Student: The target is a Roadblock/LAMTOR2 domain-containing protein from the Asgard group: MSAKIDKIASILKELEKNCEVNNSALVSLKGQMMASALHNDVDEKGLAAMTAALTSVGNRVASTLQSGSTGSIVITGTDKLIIVHQLAQAVLIALAPADAKIGLIDFEINAALDKIKMVLG

The starting antibody Fv, numbered sequentially along each chain, is: VH: QVQLVQSGAEVKKPGASVKVSCKASGYTFTGYDMHWVRQAPGQGLEWVGWIDPEDGSTFYAQKFRGRVTMTRDTSISTAYMELSRLRSDDTAVYYCAREFVGDGYVFDVLDPWGRGTLVTVSS VL: QAVLTQPPSVSGAPGQRVTISCTGSSSNIGGGYFVHWYQQLPGTAPKLLIYENDDRPSGVPDRFSGSKSGTSASLAITGLQAEDEADYYCQSSDSSDRTLVFGGGTQLTVL

This is the structural model for those sequences.
Amino acid sequence: MSAKIDKIASILKELEKNCEVNNSALVSLKGQMMASALHNDVDEKGLAAMTAALTSVGNRVASTLQSGSTGSIVITGTDKLIIVHQLAQAVLIALAPADAKIGLIDFEINAALDKIKMVLG
Amino acid sequence: QVQLVQSGAEVKKPGASVKVSCKASGYTFTGYDMHWVRQAPGQGLEWVGWIDPEDGSTFYAQKFRGRVTMTRDTSISTAYMELSRLRSDDTAVYYCAREFVGDGYVFDVLDPWGRGTLVTVSS
Amino acid sequence: QAVLTQPPSVSGAPGQRVTISCTGSSSNIGGGYFVHWYQQLPGTAPKLLIYENDDRPSGVPDRFSGSKSGTSASLAITGLQAEDEADYYCQSSDSSDRTLVFGGGTQLTVL
Repeated sequence: MSAKIDKIASILKELEKNCEVNNSALVSLKGQMMASALHNDVDEKGLAAMTAALTSVGNRVASTLQSGSTGSIVITGTDKLIIVHQLAQAVLIALAPADAKIGLIDFEINAALDKIKMVLG
Repeated sequence: QVQLVQSGAEVKKPGASVKVSCKASGYTFTGYDMHWVRQAPGQGLEWVGWIDPEDGSTFYAQKFRGRVTMTRDTSISTAYMELSRLRSDDTAVYYCAREFVGDGYVFDVLDPWGRGTLVTVSS
Repeated sequence: QAVLTQPPSVSGAPGQRVTISCTGSSSNIGGGYFVHWYQQLPGTAPKLLIYENDDRPSGVPDRFSGSKSGTSASLAITGLQAEDEADYYCQSSDSSDRTLVFGGGTQLTVL
């Protein structure tokens, strides 16, 4: 596994310390798990594939509506928040409790993405 | 064009050490991991480990930990692999191979490869 | 160190189609990790042939193609030519020990 993957995994673990995100991963646009801070029995292969597919649909919707490319997608579930945020050719997915403070999460996700961008170049 | 030029063949006795070099050109040496892969005569490919040339950090396959040391000299864009306490079953061609650069973020893919350095260990 | 399983040899006549299988486990291919393929011509270093399951680097003809499903991957070569006679290796990443893992290699003979 690449040195960059290890650095990104550390950034994702720090995200958990800074806000109510309790699971996160970085996924390629082709659906491979790039780096993981997922816990418990999360199906990482399935999550990676679905995250890539969701982002592809979001990009298509944004293009069709002349809105550019996907910045973020929020799924407000009854039990959890799911935040998907595209960074160039990669996608961050994060999970938080449904009642989490979305403003703090958004701030910390963008801080994490800035660090990830520095690692990726 | 990207080139990886490796040092010449080595003949060693059991218990000795060998240090193979890999000089890179045609790209920013510190921007991409360098991997080492070996191939015993008539056998398949076996991954040894990688070095990040920017900070010198390394990761080795468990089989080689304690015997392999990977280093680099950024002033001459050269990576090194040293293998100690050589045995006859360390006889192999040792390749350096760079992290591949493709569209998007591609990891754990090797391109290009050096031509290899034959290390022969015999008594 | 984990190893991907490939048939030791395959053969085909010029113009035919051959496939080379590559089988892994849940810690590598089955865990969602990509499969890459290398061609090694006699007496030469390996060369990247397919990356990320099905992508071709520049200069690789489209008669080489790759696919992945479940714990297995396949390299297909159509329009087989004498120059395709080589050893072929699959490669993936393995999460259990954070390594790169290769298949044992497949010797392709063109009859």

All effects on binding are estimated from computed structures, and none has been tested by experiment.

The first mutant is light F34W/D55S/S93R. Light F34 rests against target K30 and Q32, with a backbone hydrogen bond to Q32. Light D55 forms a salt bridge with target K30, and light S93 touches target M1. Is this mutant predicted to outperform the start at binding?

Tutor: No, it is predicted to underperform badly, so the start remains the working design. No reliable pose emerges. Losing a charge pair or crowding target M1 could be responsible, but the three substitutions can't be separated.

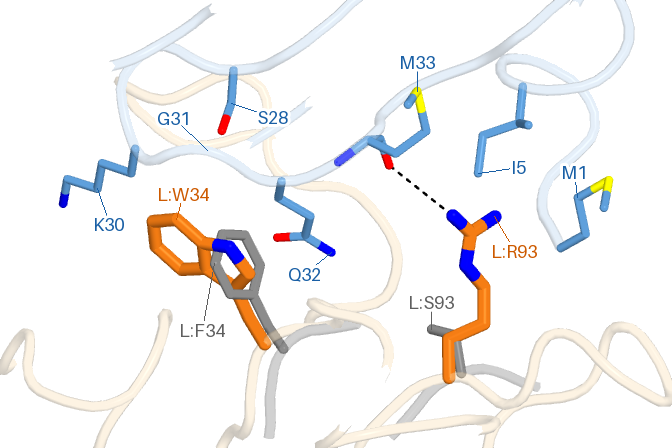
Light F34W/S93R is shown near target M1, K30 and Q32, with old side chains in gray, new ones in orange and target residues in blue. In every panel, a dashed line is a polar contact in that particular model; the discussion ignores those that don't recur across predictions.

Student: Light R98 makes a salt bridge with target D6 and a backbone-to-backbone hydrogen bond with target M1. If we swap in light R98Y, does the binder hold on any differently?

Tutor: Yes, its predicted hold is far weaker, and we keep arginine. The mutant can't be placed with confidence. A backbone bond needs no particular side chain, so the likelier cost is the positive charge facing target D6.

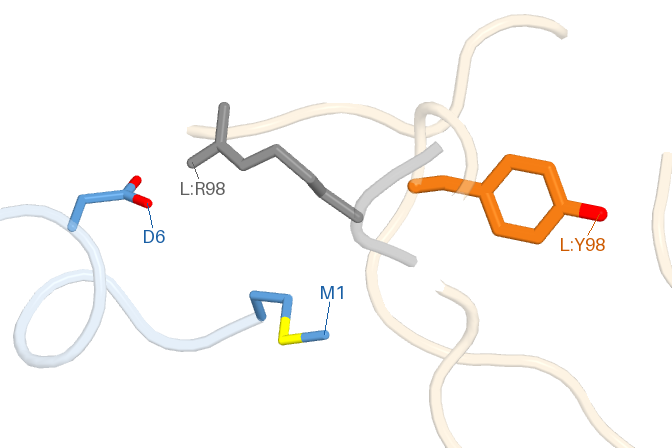
Light R98Y is overlaid on the earlier design's pose beside target M1 and D6.

Student: Light Y33 lies against target M1. Would you expect light Y33H to help the binder engage?

Tutor: No, it should hinder engagement, so the working design stands. The new contacts are uncertain, though the smaller, more polar ring may cover the methionine less well.

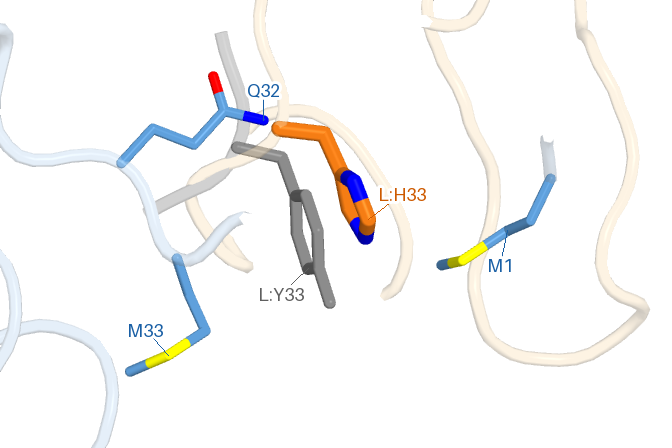
Light Y33H is shown with target M1, Q32 and M33.

Student: Heavy D108 touches target M1 and hydrogen-bonds to the backbone of target S2, while light G32 only grazes target Q32 and K45. Is predicted binding worse or better with heavy D108I and light G32D?

Tutor: Much worse, and neither is kept. There is no dependable pose to inspect. Isoleucine's side chain can't accept that hydrogen bond, which may matter, but replacing the flexible glycine could also contribute.

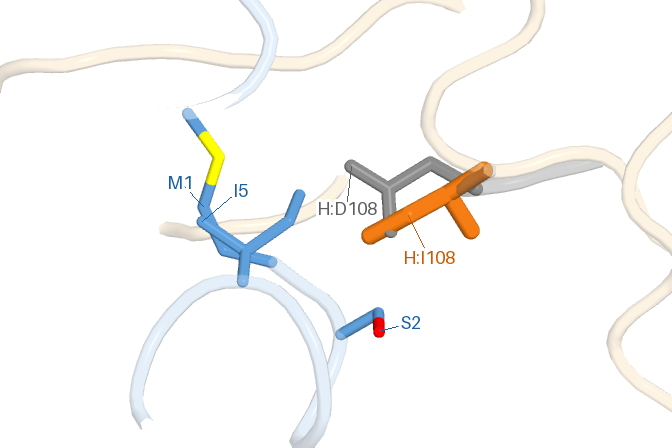
Heavy D108I is overlaid on the earlier design's pose near target M1, S2 and I5.

Student: Back at light Y33, which contacts target M1, is light Y33R predicted to outperform the working design?

Tutor: Yes, it outperforms in the predictions and becomes the working design. Arginine keeps the contact with target M1, adds one with Q32 and hydrogen-bonds to the backbone of target M33. Its long stem probably stands in for the ring while its tip reaches a new polar partner.

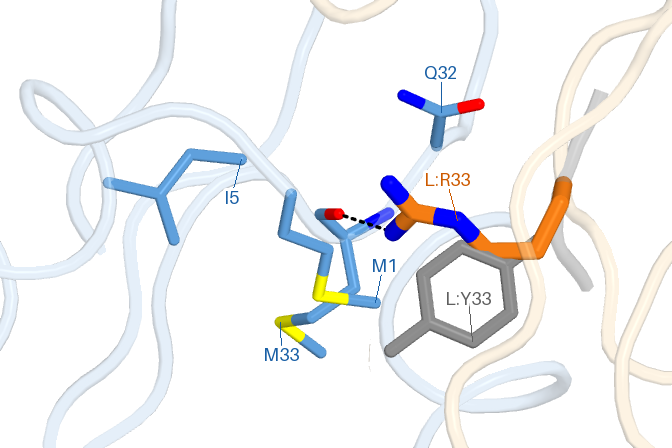
Light Y33R is shown with target M1, I5, Q32 and M33.

Student: Light E52 sits against target K30 and makes a backbone hydrogen bond to it. Does swapping in light E52W change the binder's hold?

Tutor: Yes, it is predicted to lose much of its hold, so glutamate stays. No trustworthy pose results. A bulky, neutral indole plausibly fits poorly among the acidic residues around that lysine.

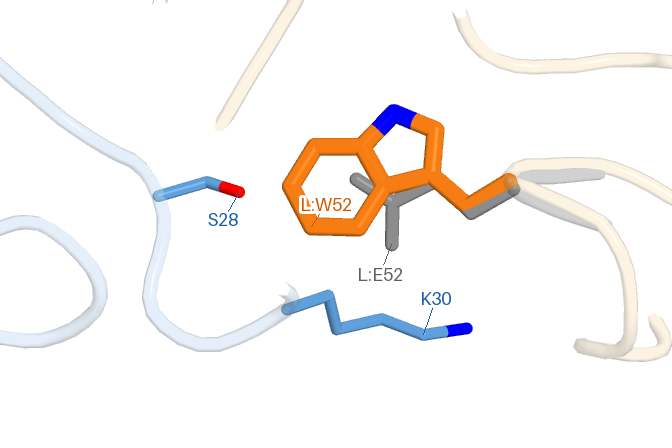
Light E52W is overlaid on the earlier design's pose beside target S28 and K30.

Student: Heavy D33 hydrogen-bonds to target S2 and the backbone of target A3, while heavy D111 has no consistent target contact. Would you expect heavy D33E/D111G to help engagement?

Tutor: Yes, it should help, and both substitutions join the working design. Heavy E33 retains both hydrogen bonds and now also nestles against target S2, perhaps thanks to its extra methylene. Heavy G111 makes no lasting contact either, but it could alter the CDR-H3 loop, so neither substitution gets sole credit.

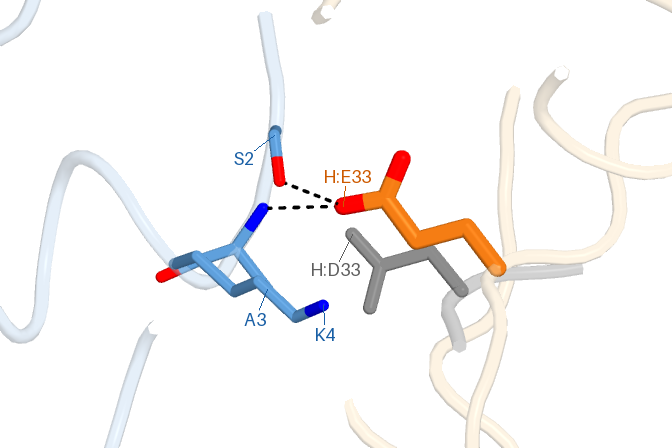
Heavy D33E is shown with target S2, A3 and K4.

Student: Light F34 still leans on target K30 and Q32, with its backbone bonded to Q32. Is modeled binding worse or better with light F34Q?

Tutor: Worse, so the working design is unchanged. Glutamine touches target Q32 and hydrogen-bonds to it, but the contact with target K30 disappears. In this setting, the polar contact apparently doesn't repay the loss of the ring.

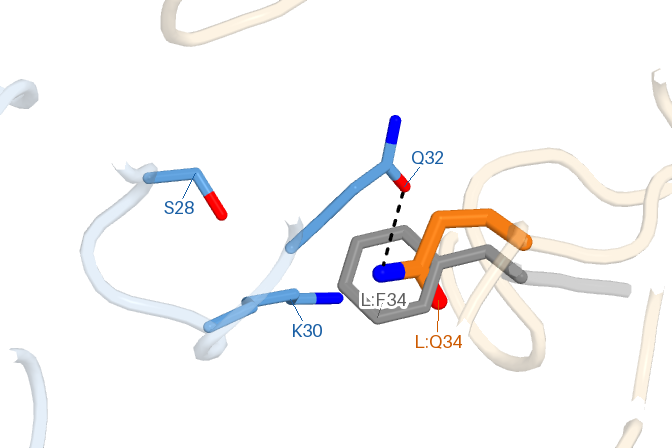
Light F34Q is shown with target S28, K30 and Q32.

Student: Light R33 contacts target M1, Q32 and the M33 backbone, light F34 contacts target K30 and Q32, and light S95 just brushes target M1. Is light R33Y/F34Q/S95V predicted to outperform the working design?

Tutor: Yes, by a wide predicted margin, and all three are carried forward. The restored light Y33 lies against target M1 and Q32, light Q34 has a backbone hydrogen bond to target Q32, and light V95 still hardly reaches M1. Elsewhere, heavy Y105 gains target L87 while losing M34 and Q89, and heavy D52 loses target A3.

These contacts don't explain the gain. Light F34Q alone is unfavorable, and light R33Y undoes an earlier improvement. The substitutions may act together on loop shape, but no mutant isolates light S95V.

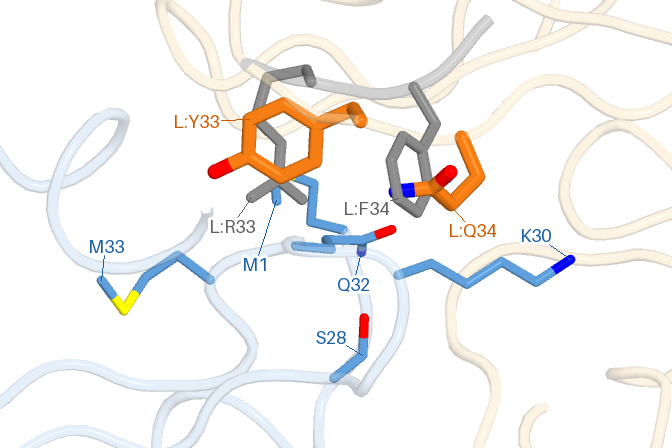
Light R33Y/F34Q is shown with target M1, K30, Q32 and M33.

Student: Heavy E33 touches and hydrogen-bonds to target S2 and A3. Heavy F107 fits among target S2, K4, I5, M34 and L120, and light D54 forms a salt bridge with target K30. With heavy E33D/F107I and light D54N, does the binder hold on differently?

Tutor: Yes, its computed hold is far weaker, and the mutant is dropped. Heavy I107 reaches only target S2 and I5. Heavy D33 keeps the hydrogen bonds but loses the packing, and light N54 offers target K30 a hydrogen bond in place of the salt bridge. Removing the ring from a largely hydrophobic patch looks costly, though all three may contribute.

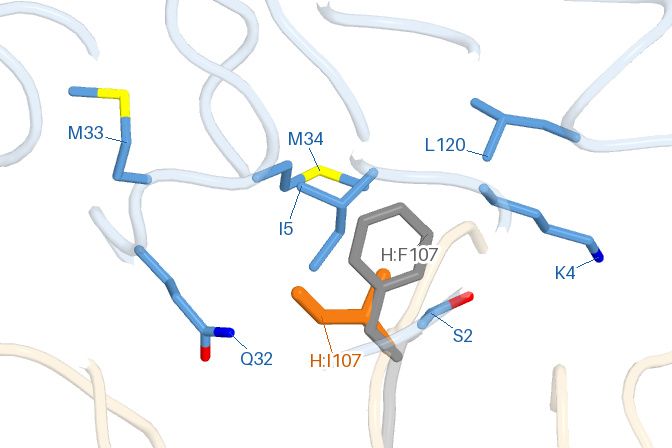
Heavy F107I is shown with target S2, K4, I5, M34 and L120.

Student: Light R98 now rests on target M1, besides bonding to its backbone and pairing with target D6. Would you expect light R98L to help engagement?

Tutor: No, it should hinder it severely, so arginine stays. The pose is unresolved. Both an aromatic and an aliphatic replacement fare badly, which strengthens the inference that the charge matters.

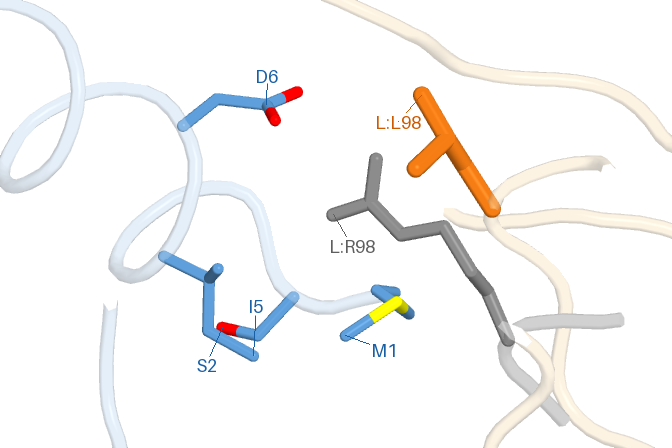
Light R98L is shown with target M1, S2, I5 and D6.

Student: Heavy G104 skims target Q89, light D55 pairs with target K30, and light D94 has marginal contact with target M1. Is predicted binding worse or better with heavy G104E and light D55E/D94P?

Tutor: Far worse, and none is adopted. Without a credible pose, the cause is open. Light D55E preserves charge but changes reach, while removing a glycine or adding a proline could distort the loops.

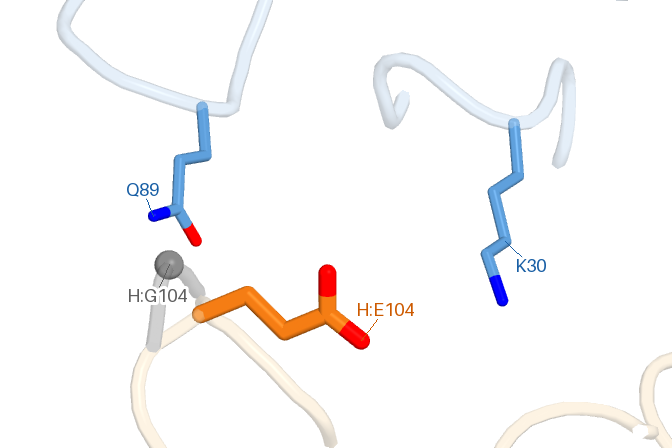
Heavy G104E is shown with target K30 and Q89.

Student: Heavy E33 bonds to target S2 and A3, heavy D52 forms a salt bridge with target K7, and light Y33 covers target M1 and Q32. Is heavy E33V/D52W with light Y33I predicted to outperform the working design?

Tutor: No, it is predicted to fall far short and is set aside. Heavy V33 loses the hydrogen bonds and scarcely meets target S2. Heavy W52 lies against target A3 and K4 but gives up the salt bridge. Light I33 keeps only target Q32, and heavy Y105 loses target A90. The new packing probably can't offset these combined losses.

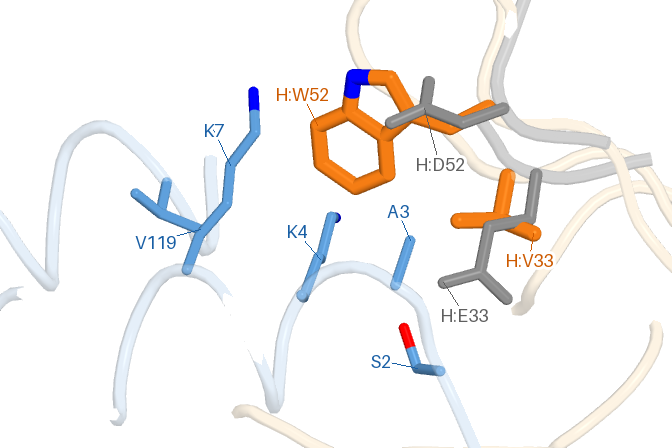
Heavy E33V/D52W is shown with target S2, A3, K4 and K7.

Student: Heavy E33 has those same bonds to target S2 and A3, heavy D55 lightly touches target K7, and light D54 pairs with target K30. If we swap in heavy E33H/D55Y and light D54W, does the hold change?

Tutor: Yes, the predicted hold weakens greatly, so the working design stays. The new contacts can't be assigned reliably. Three acidic side chains become rings, which may both crowd the interface and reduce attraction to the target's lysines.

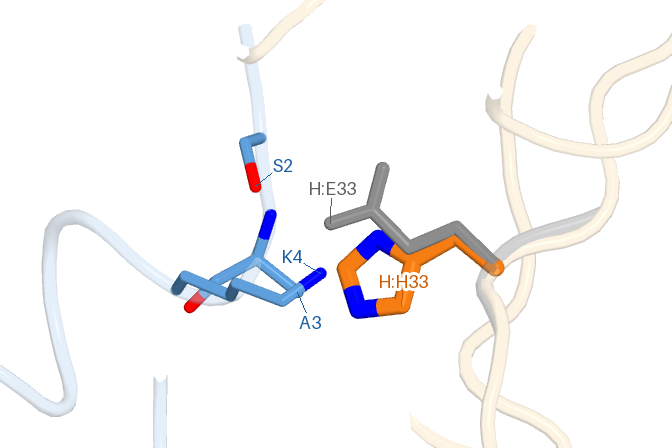
Heavy E33H is overlaid on the earlier design's pose beside target S2, A3 and K4.

Student: Which design comes out best overall?

Tutor: The one carrying heavy D33E/D111G and light F34Q/S95V, with light Y33 as at the start. It is predicted to bind far better than the starting design, and its interface is modeled with confidence.

Its sequence is: VH: QVQLVQSGAEVKKPGASVKVSCKASGYTFTGYEMHWVRQAPGQGLEWVGWIDPEDGSTFYAQKFRGRVTMTRDTSISTAYMELSRLRSDDTAVYYCAREFVGDGYVFDVLGPWGRGTLVTVSS VL: QAVLTQPPSVSGAPGQRVTISCTGSSSNIGGGYQVHWYQQLPGTAPKLLIYENDDRPSGVPDRFSGSKSGTSASLAITGLQAEDEADYYCQSSDVSDRTLVFGGGTQLTVL

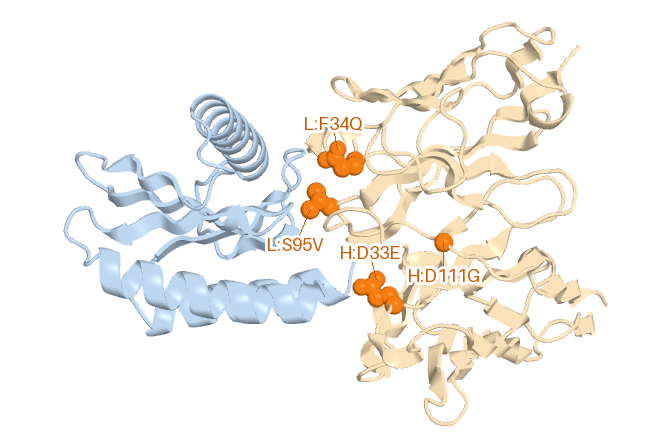
The final complex is shown with the target in pale blue, the binder in pale orange and side chains that differ from the start as orange spheres.

Student: What does this target want from a binder?

Tutor: The predictions favor a close grip on the target's N-terminus. Heavy E33, W50 and D108 and light R98 hydrogen-bond along target M1 to A3, while light Y33 and S93 flank M1. They also favor complementary charges: light R98 for target D6, heavy D52 for target K7, heavy E99 for target K4, and light E52, D54 and D55 around target K30. Aromatic rings cover the hydrophobic surface, with heavy F107 on target I5, M34 and L120, and heavy Y105 on target L87, A88, A90 and L120.

Light positions 33 and 34 are best judged in combination. Arginine beats tyrosine at 33 as a single substitution, and histidine trails it, yet the best design combines tyrosine with light Q34 and V95.

The clearest things to avoid, each supported by single substitutions, are neutral replacements for light R98 and a bulky indole at light E52. The predictions also disfavor mutants that remove the ring of heavy F107 or trade contacting acids for neutral side chains, although most of that evidence comes from combined substitutions.